The target is the thioredoxin domain of Arabidopsis thaliana protein disulfide isomerase-like 1-5.

Target sequence: LQEDRPEQQSEAETVSKAQRIVLELNGDYTKRVIDGNEFVMVLGYAPWCARSAELMPRFAEAATALKEIGSSVLMAKIDGDRYSKIASELEIKGFPTLLLFVNGTSLTYNGGSSAEDIVIWVQKKTG

Starting antibody Fv, numbered sequentially along each chain: VH: QITLKESGPTLVKPTQTLTLTCTVSGFSLTKYRVHWIRQPPGKALEWLGVITLAGNAYYNAAFMSRLTITKDNSKNQVVLTMNNMDPVDTATYYCARYSTDIMALDYWGQGTLVTVSS VL: DIQMTQSPSSLSASVGDRVTITCKASQDIRKWLAWYQQKPGKAPKLLIYDAYTRATGVPDRFSGSGYGTDFTFTISSLQPEDIATYFCQQRWSYTLTFGQGTKLEIK

The two are predicted to dock like this:
């Protein structure tokens, strides 16, 4: 809430800001986050994967939209190559993978790659 | 002076295990990923797999039960192991460097022909 | 797997001709396509990435275009040294796939 001029921000700045509300997970932290929240959507990515790289900004836009409408879903991401043991335990078998954890049990997202597609699906599953 | 060179046996009998070594120079395996690709005589290139910076390997599903890719960063070596070779696996085997900046295979080794014959 | 289909499979042309090769992806790969040249007996060489961007040192006669599923590779004025097989390759997925190749000959 320290920013006082949102209408003057460039699209690049807006996307960068939205990416900061997506929680970056690691090996030590991931289980606690998933078990401690009713709804957690996890993007399993690899930084060298073009499809992952193009999805990341859309996922961040979805996170912003869900927060603005009052959704309780925690939006998170994990580098599944760097943290491959945890990724395997979460059943992230390729990149990108989107999973919604509902009280620790995952649902796989197989929808479109736009922020709107993600938002609509998440609302259906959590609403 | 970026180079990759494949080395190993050129003749293997059916059912044997193939081991190929890719020795790299002019770049670090801590900064670039390496892929293995093969080309049967007169046929298309087939992607086999990649070894990442983290040392994890990802494989073509058609071959993953028979493939292992490992690396040793300090020796500048990437090793391909392929079990249960068959005459249809006769091919030229290449290693190639993947550049994340351009997201393409920008340098290839010269390849080594491996013949699988009884 | 994303299938890459090239057309034609072989092509004969004269020096100075404009040559066009096409590549079709089985699904939308955006711009994430590369073209390689493989001269007889040699390893492939990267010519084009991001569908249209020439790699360093690649002559201006080589160009690429396309987006989504349909891609085109063009040699604007064929030279004798361009005898080769040309391959497209997608990198949308981290599991790479190649087109079957187009063999180009000089008639």
């Amino acid at each position: 809430l320290q920013e006082d001029r949102p209408e003057q921000q460039s699209e690049a700045e807006t996307v960068s800001k939205a990416q900061r509300i997506v929680l970056e997970l690691n090996g030590d932290y991931t289980k606690r986050v998933i078990d401690g929240n009713e709804f957690v959507m996890v993007l399993g990515y690899a930084p060298w994967c073009a499809r992952s790289a193009e999805l990341m900004p859309r996922f961040a836009e979805a996170a912003t939209a869900l927060k603005e409408i009052g959704s309780s879903v925690l939006m998170a991401k994990i580098d599944g190559d760097r943290y491959s043991k945890i990724a395997s335990e979460l059943e992230i078998k390729g990149f990108p993978t989107l999973l919604l954890f509902v009280n620790g049990t995952s649902l796989t997202y197989n929808g479109g790659s736009s922020a709107e597609d993600i938002v609509i699906w998440v609302q259906k599953k959590t609403g | 002076q970026i180079t990759l060179k494949e080395s190993g046996p050129t003749l293997v009998k059916p059912t044997q295990t193939l081991t190929l070594t890719c020795t790299v120079s002019g770049f670090s395996l801590t900064k670039y990923r390496v892929h293995w690709i093969r080309q049967p005589p007169g046929k298309a290139l087939e992607w086999l797999g990649v070894i990442t910076l983290a040392g994890n390997a990802y494989y073509n599903a058609a071959f993953m039960s028979r493939l292992t890719i490992t690396k040793d960063n300090s020796k500048n070596q990437v090793v391909l192991t392929m079990n249960n070779m068959d005459p249809v696996d006769t091919a030229t085997y290449y290693c190639a460097r993947y550049s994340t900046d351009i997201m393409a295979l920008d340098y290839w080794g010269q390849g080594t022909l491996v013949t699988v014959s009884s | 797997d994303i299938q890459m289909t090239q057309s034609p499979s072989s092509l004969s042309a004269s020096v100075g001709d404009r040559v066009t090769i096409t590549c079709k992806a089985s699904q939308d790969i955006r711009k994430w396509l590369a073209w390689y040249q493989q001269k007889p007996g040699k390893a492939p060489k990267l010519l084009i990435y991001d569908a249209y961007t020439r790699a360093t040192g690649v002559p201006d006669r080589f160009s690429g275009s396309g987006y989504g599923t349909d891609f085109t590779f063009t040699i604007s004025s064929l030279q004798p040294e361009d005898i080769a097989t040309y391959f497209c390759q997608q990198r949308w997925s981290y599991t790479l796939t190649f087109g079957q190749g187009t063999k180009l000959e000089i008639k």

Every structure and change in binding here is predicted rather than measured.

Q: Light Arg91 grazes target Ala50, and light Tyr94 rests against target Trp48 and Phe95. Does light p.Arg91Asp with light p.Tyr94Trp favour binding or disfavour it?

A: It strongly disfavours predicted binding, so the starting design remains the template for further mutations. No reliable pose emerges, leaving both the charge reversal and the larger ring as possible causes.

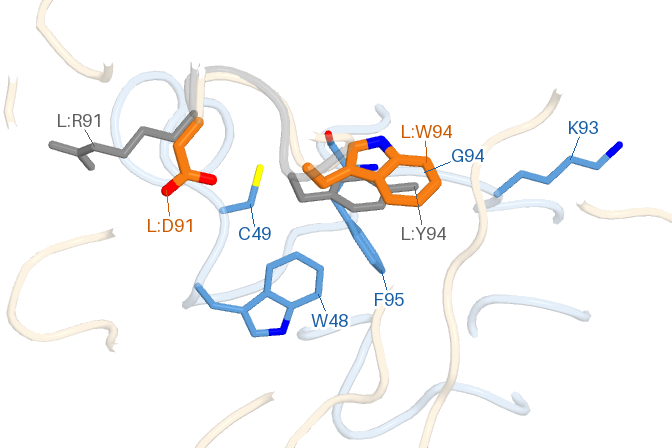
Light p.Arg91Asp and p.Tyr94Trp near target Trp48 and Phe95, with old side chains gray, new ones orange and target residues blue. Throughout, dashed lines are the polar contacts of just the one model drawn; only those that persist from model to model count as bonds in the text.

Q: Heavy Thr100 brushes target Trp48. Light Trp92 lies against target Arg51 and Glu54, with a backbone hydrogen bond to the arginine. What's the verdict on heavy p.Thr100Pro with light p.Trp92Ala?

A: Unfavourable, with far weaker predicted binding. The pose is uncertain, but alanine may give up useful packing, or proline may distort its loop.

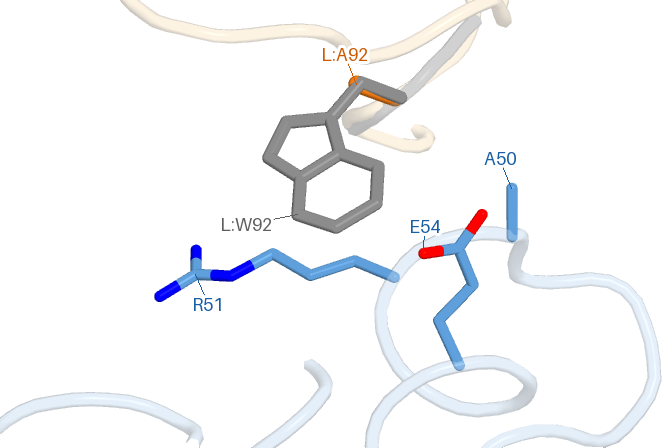
Light p.Trp92Ala overlaid on the template's pose, near target Ala50, Arg51 and Glu54.

Q: Light Trp92 covers target Arg51 and Glu54, and light Tyr94 meets target Trp48 and Phe95. In your opinion, do light p.Trp92Glu and p.Tyr94Leu push affinity up or down?

A: Sharply down, in the prediction. No dependable pose explains why, though removing both aromatic rings plausibly costs much packing.

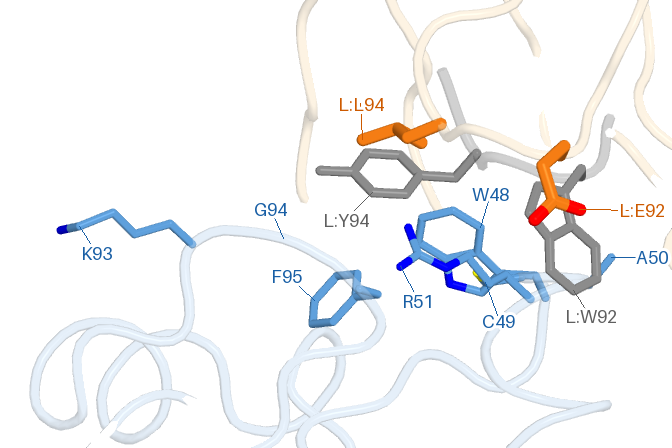
Light p.Trp92Glu and p.Tyr94Leu overlaid on the template's pose, near target Trp48, Arg51 and Phe95.

Q: Heavy Ala54 only just reaches target Asp81. Does heavy p.Ala54Tyr confer improved recognition?

A: Yes, predicted recognition improves greatly, and this variant becomes the template. Tyrosine settles against target Asp81 and Arg82, probably covering loop surface that a methyl group leaves exposed.

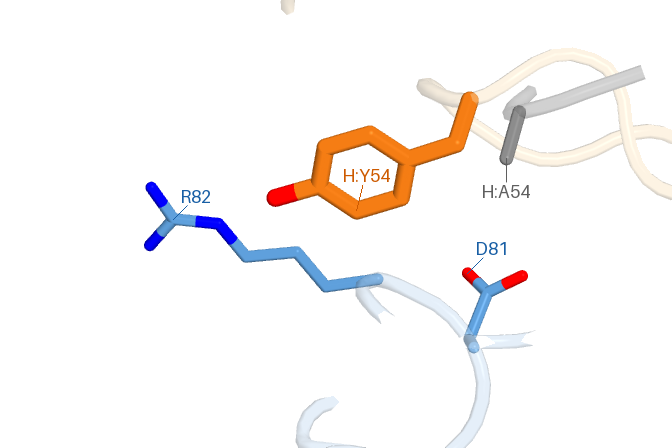
Heavy p.Ala54Tyr beside target Asp81 and Arg82.

Q: Heavy Thr100 now leans on target Trp48. True or false: heavy p.Thr100Glu makes a weaker binder?

A: False; computed binding barely shifts, and the template stays. Glutamate only skims target Pro47 and Trp48, suggesting that the threonine's contact contributes little.

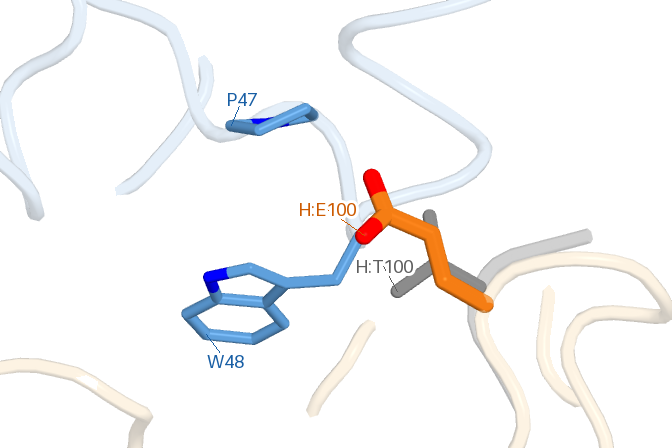
Heavy p.Thr100Glu beside target Pro47 and Trp48.

Q: Heavy Asn56 hydrogen-bonds to target Ser84 and to the side chain and backbone of target Asp81, while heavy Thr100 touches target Trp48. How should heavy p.Asn56Met with heavy p.Thr100Gly rank against the template?

A: Far below it in predicted binding. Methionine merely rests on target Ser84, and glycine makes no lasting contact. The lost hydrogen bonds are a likely cause, although glycine could also loosen its loop.

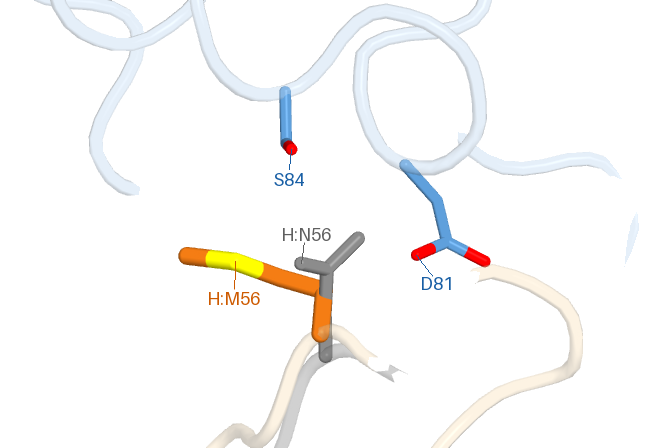
Heavy p.Asn56Met beside target Asp81 and Ser84.

Q: Heavy Tyr58 presses against target Trp48, Asp81 and Phe95, hydrogen-bonding to the aspartate. Does heavy p.Tyr58Gln favour binding or disfavour it?

A: It greatly disfavours modelled binding. Glutamine bonds to the backbone of target Gly80, and the antibody shifts. Heavy Arg33 gains a salt bridge to target Asp81, and heavy His35 and Val50 reach target Trp48, but heavy Thr52 and Asn56 lose hydrogen bonds to that aspartate. The ring seems to hold this network in position.

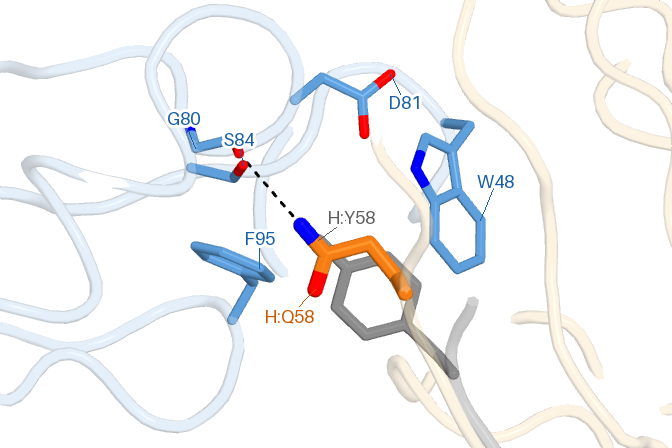
Heavy p.Tyr58Gln among target Trp48, Gly80, Asp81 and Phe95.

Q: Heavy Tyr98 touches target Trp48 and hydrogen-bonds to its backbone, while light Trp92 covers target Arg51 and Glu54. What's the verdict on heavy p.Tyr98Gln with light p.Trp92Phe?

A: Favourable: predicted binding improves, and both mutations enter the template. Phenylalanine preserves the tryptophan's contacts, while glutamine only grazes target Trp48. Light Tyr94 gains target Gly94, and heavy Met103 leaves target Ala50. Smaller side chains may let the loops settle better, but the contacts give no clear explanation, and neither mutation can be credited alone.

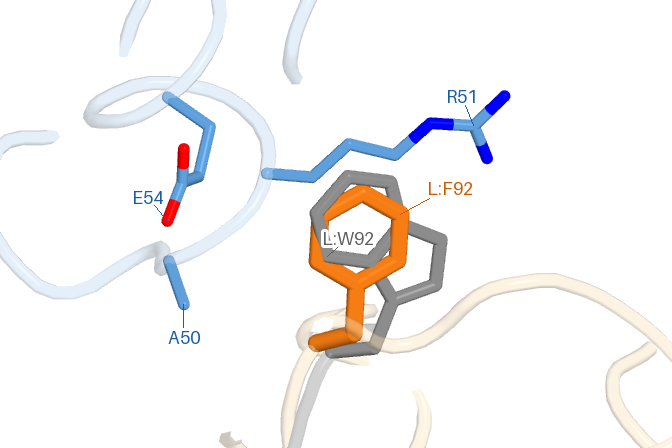
Light p.Trp92Phe beside target Ala50, Arg51 and Glu54.

Q: Light Phe92 meets target Arg51 and Glu54, and light Tyr94 spans target Trp48, Cys49, Gly94 and Phe95. Would you say light p.Phe92Glu and p.Tyr94Phe push affinity up or down?

A: Predicted affinity goes far down. Glutamate forms a salt bridge with target Arg51, and light Phe94 keeps the tyrosine's contacts, but light Trp32 loses its hold on target Glu54. The new charge pair may not repay the lost packing, and the missing hydroxyl could also matter.

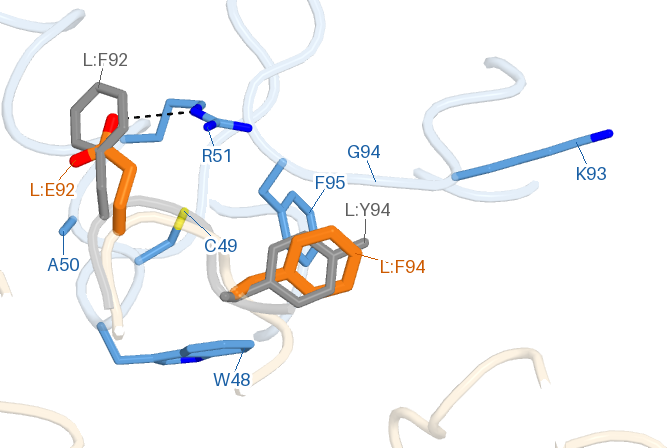
Light p.Phe92Glu and p.Tyr94Phe near target Trp48, Arg51 and Phe95.

Q: Heavy Thr52 sits against target Trp48 and Asp81, hydrogen-bonding to the latter. Does heavy p.Thr52Gln confer improved recognition?

A: No, predicted recognition worsens greatly, and no trustworthy pose results. Glutamine is also polar, but may be too long for the space that threonine fills.

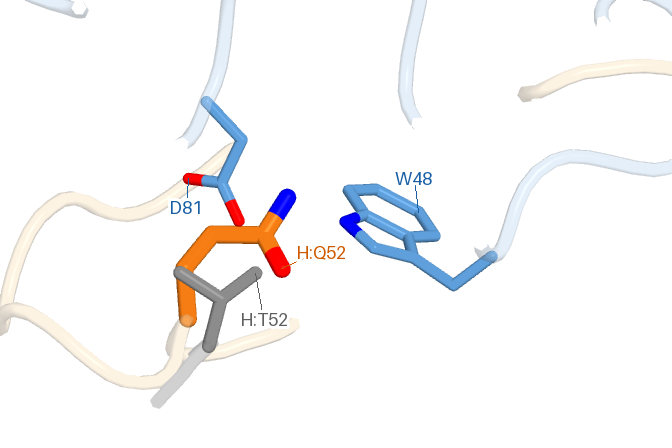
Heavy p.Thr52Gln overlaid on the template's pose, near target Trp48 and Asp81.

Q: Heavy Met103 touches target Trp48. Light Trp32 lies on target Ala50 and Glu54, hydrogen-bonding to the glutamate. True or false: heavy p.Met103Leu with light p.Trp32Tyr makes a weaker binder?

A: False, it is predicted to bind more strongly, and both mutations join the template. Each new residue keeps its predecessor's contacts, and light Phe92 now reaches target Ala50. A snugger fit against this target helix may explain the gain, which could come from either mutation.

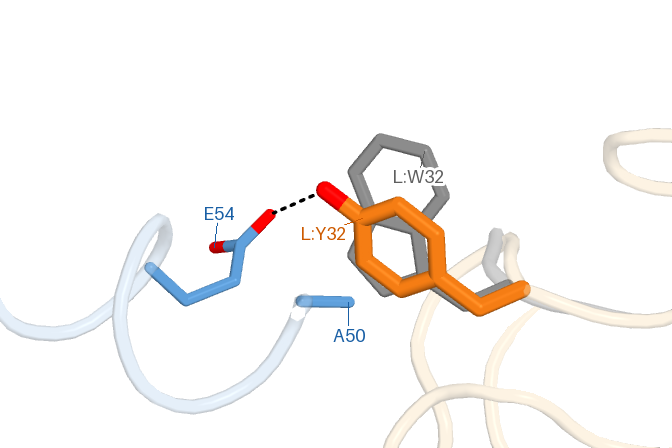
Light p.Trp32Tyr beside target Ala50 and Glu54.

Q: Heavy Arg33 lies along target Trp48, and heavy Tyr54 covers target Asp81 and Arg82. How should heavy p.Arg33Phe with heavy p.Tyr54Asp rank against the template?

A: Far below it in computed binding. Without a reliable pose the cause is unclear, though the new aspartate sacrifices a useful ring and could repel target Asp81.

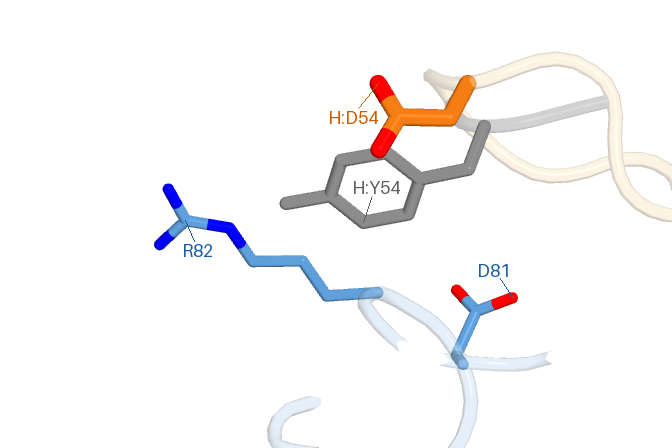
Heavy p.Tyr54Asp overlaid on the template's pose, near target Asp81 and Arg82.

Q: Heavy Arg33 and light Tyr94 both touch target Trp48, and the tyrosine also meets target Cys49, Gly94 and Phe95. Does heavy p.Arg33Leu with light p.Tyr94Phe favour binding or disfavour it?

A: It disfavours predicted binding. Both replacements retain those contacts, yet heavy Val50 parts from target Trp48, and heavy Tyr58 stops packing against target Asp81. The original side chains may help to seat their neighbours.

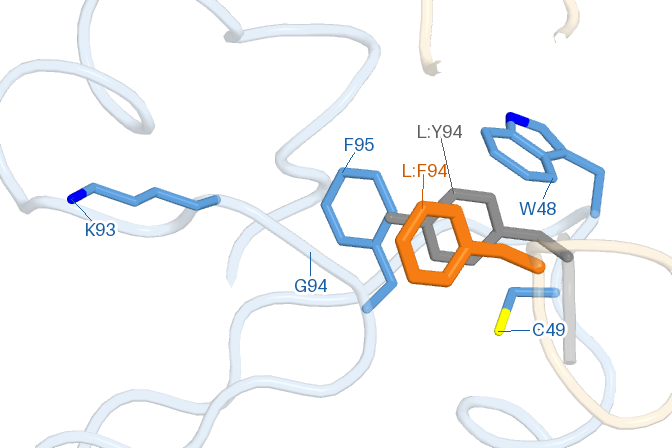
Light p.Tyr94Phe among target Trp48, Cys49, Gly94 and Phe95.

Q: Heavy Tyr58 contacts target Trp48, Asp81 and Phe95, and light Arg30 forms a salt bridge with target Glu54. What's the verdict on heavy p.Tyr58His with light p.Arg30Tyr?

A: Unfavourable, with much weaker binding expected. Histidine keeps the hydrogen bond to target Asp81 but not the packing against it, while tyrosine touches target Glu54 without pairing its charge. Light Gln27 also loses a hydrogen bond to target Arg51. Any of these losses could contribute.

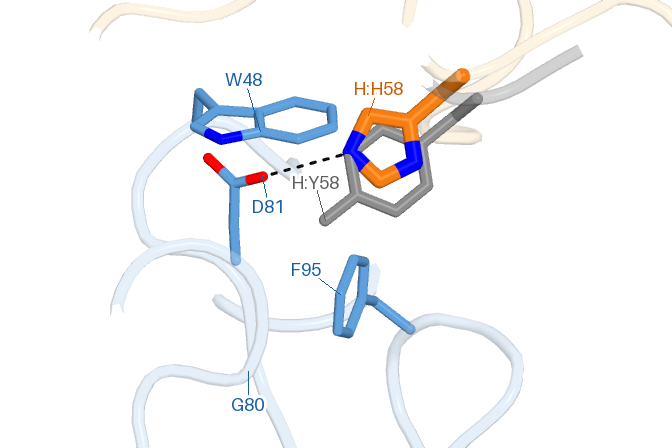
Heavy p.Tyr58His among target Trp48, Asp81 and Phe95.

Q: Light Phe92 covers target Ala50, Arg51 and Glu54, and light Tyr94 spans target Trp48, Cys49, Gly94 and Phe95. Do you think light p.Phe92Glu and p.Tyr94Leu push affinity up or down?

A: Steeply down, as modelled. Glutamate pairs with target Arg51 but loses the packing and backbone hydrogen bond, and leucine reaches only target Trp48. A salt bridge seems poor compensation for broad aromatic contact.

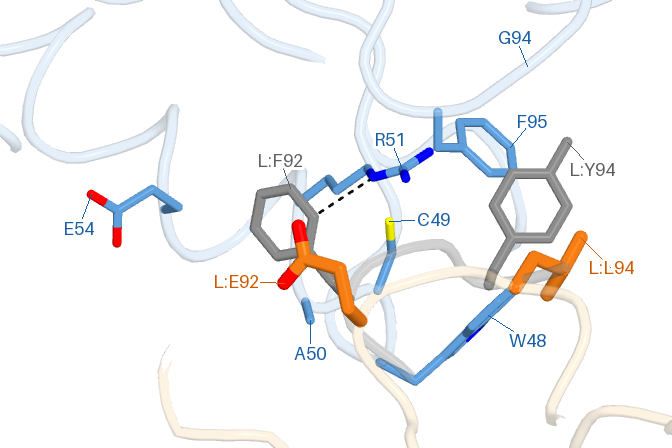
Light p.Phe92Glu and p.Tyr94Leu near target Trp48, Arg51, Glu54 and Phe95.

Q: Heavy Asn56 hydrogen-bonds to target Asp81 and Ser84, and light Arg30 pairs with target Glu54. Does heavy p.Asn56Arg with light p.Arg30Trp confer improved recognition?

A: No, predicted recognition worsens. The new arginine bonds to target Ser84 but not Asp81, and tryptophan touches target Glu54 without a salt bridge. Losing polar contacts to these acidic residues probably accounts for the decline.

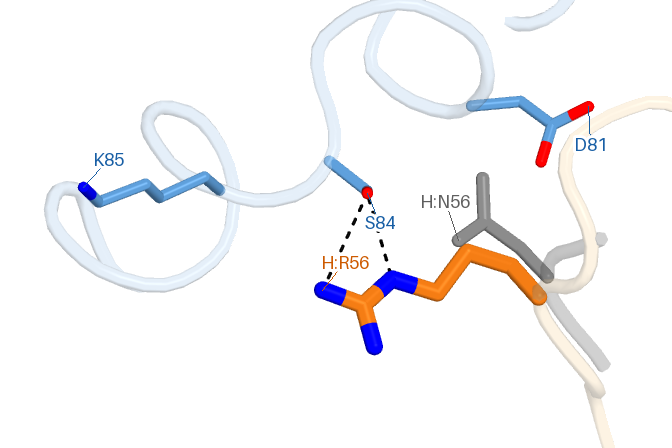
Heavy p.Asn56Arg beside target Asp81, Ser84 and Lys85.

The best design carries heavy p.Ala54Tyr, p.Tyr98Gln and p.Met103Leu with light p.Trp32Tyr and p.Trp92Phe. It is predicted to bind far better than the start, through a confidently modelled interface.

Final sequence: VH: QITLKESGPTLVKPTQTLTLTCTVSGFSLTKYRVHWIRQPPGKALEWLGVITLYGNAYYNAAFMSRLTITKDNSKNQVVLTMNNMDPVDTATYYCARQSTDILALDYWGQGTLVTVSS VL: DIQMTQSPSSLSASVGDRVTITCKASQDIRKYLAWYQQKPGKAPKLLIYDAYTRATGVPDRFSGSGYGTDFTFTISSLQPEDIATYFCQQRFSYTLTFGQGTKLEIK

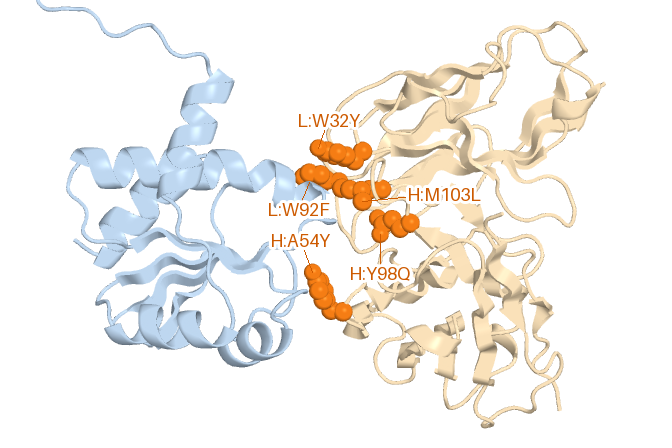
The final complex, with the target pale blue, the binder pale orange and the mutated side chains as orange spheres.

The predictions favour a binder that surrounds target Trp48 and hydrogen-bonds to target Asp81. Heavy Arg33, Val50 and Leu103 supply packing against the tryptophan, while short, polar heavy Thr52 and Asn56 join aromatic heavy Tyr58 in holding the aspartate. Heavy Tyr54, lying over target Asp81 and Arg82, gives the only gain traceable to a single mutation.

On the light chain, they favour aromatic Tyr32 and Phe92 against the target helix, positive Arg30 opposite target Glu54, and Tyr94 across the loops bearing target Trp48 and Phe95.

They argue against glutamine at heavy 52 or 58. Less certainly, because the mutations come in pairs, they also discourage acidic residues at heavy 54 or light 92, removing the rings at light 92 and 94, and trading the polar contacts of heavy Asn56 or light Arg30 for bulk.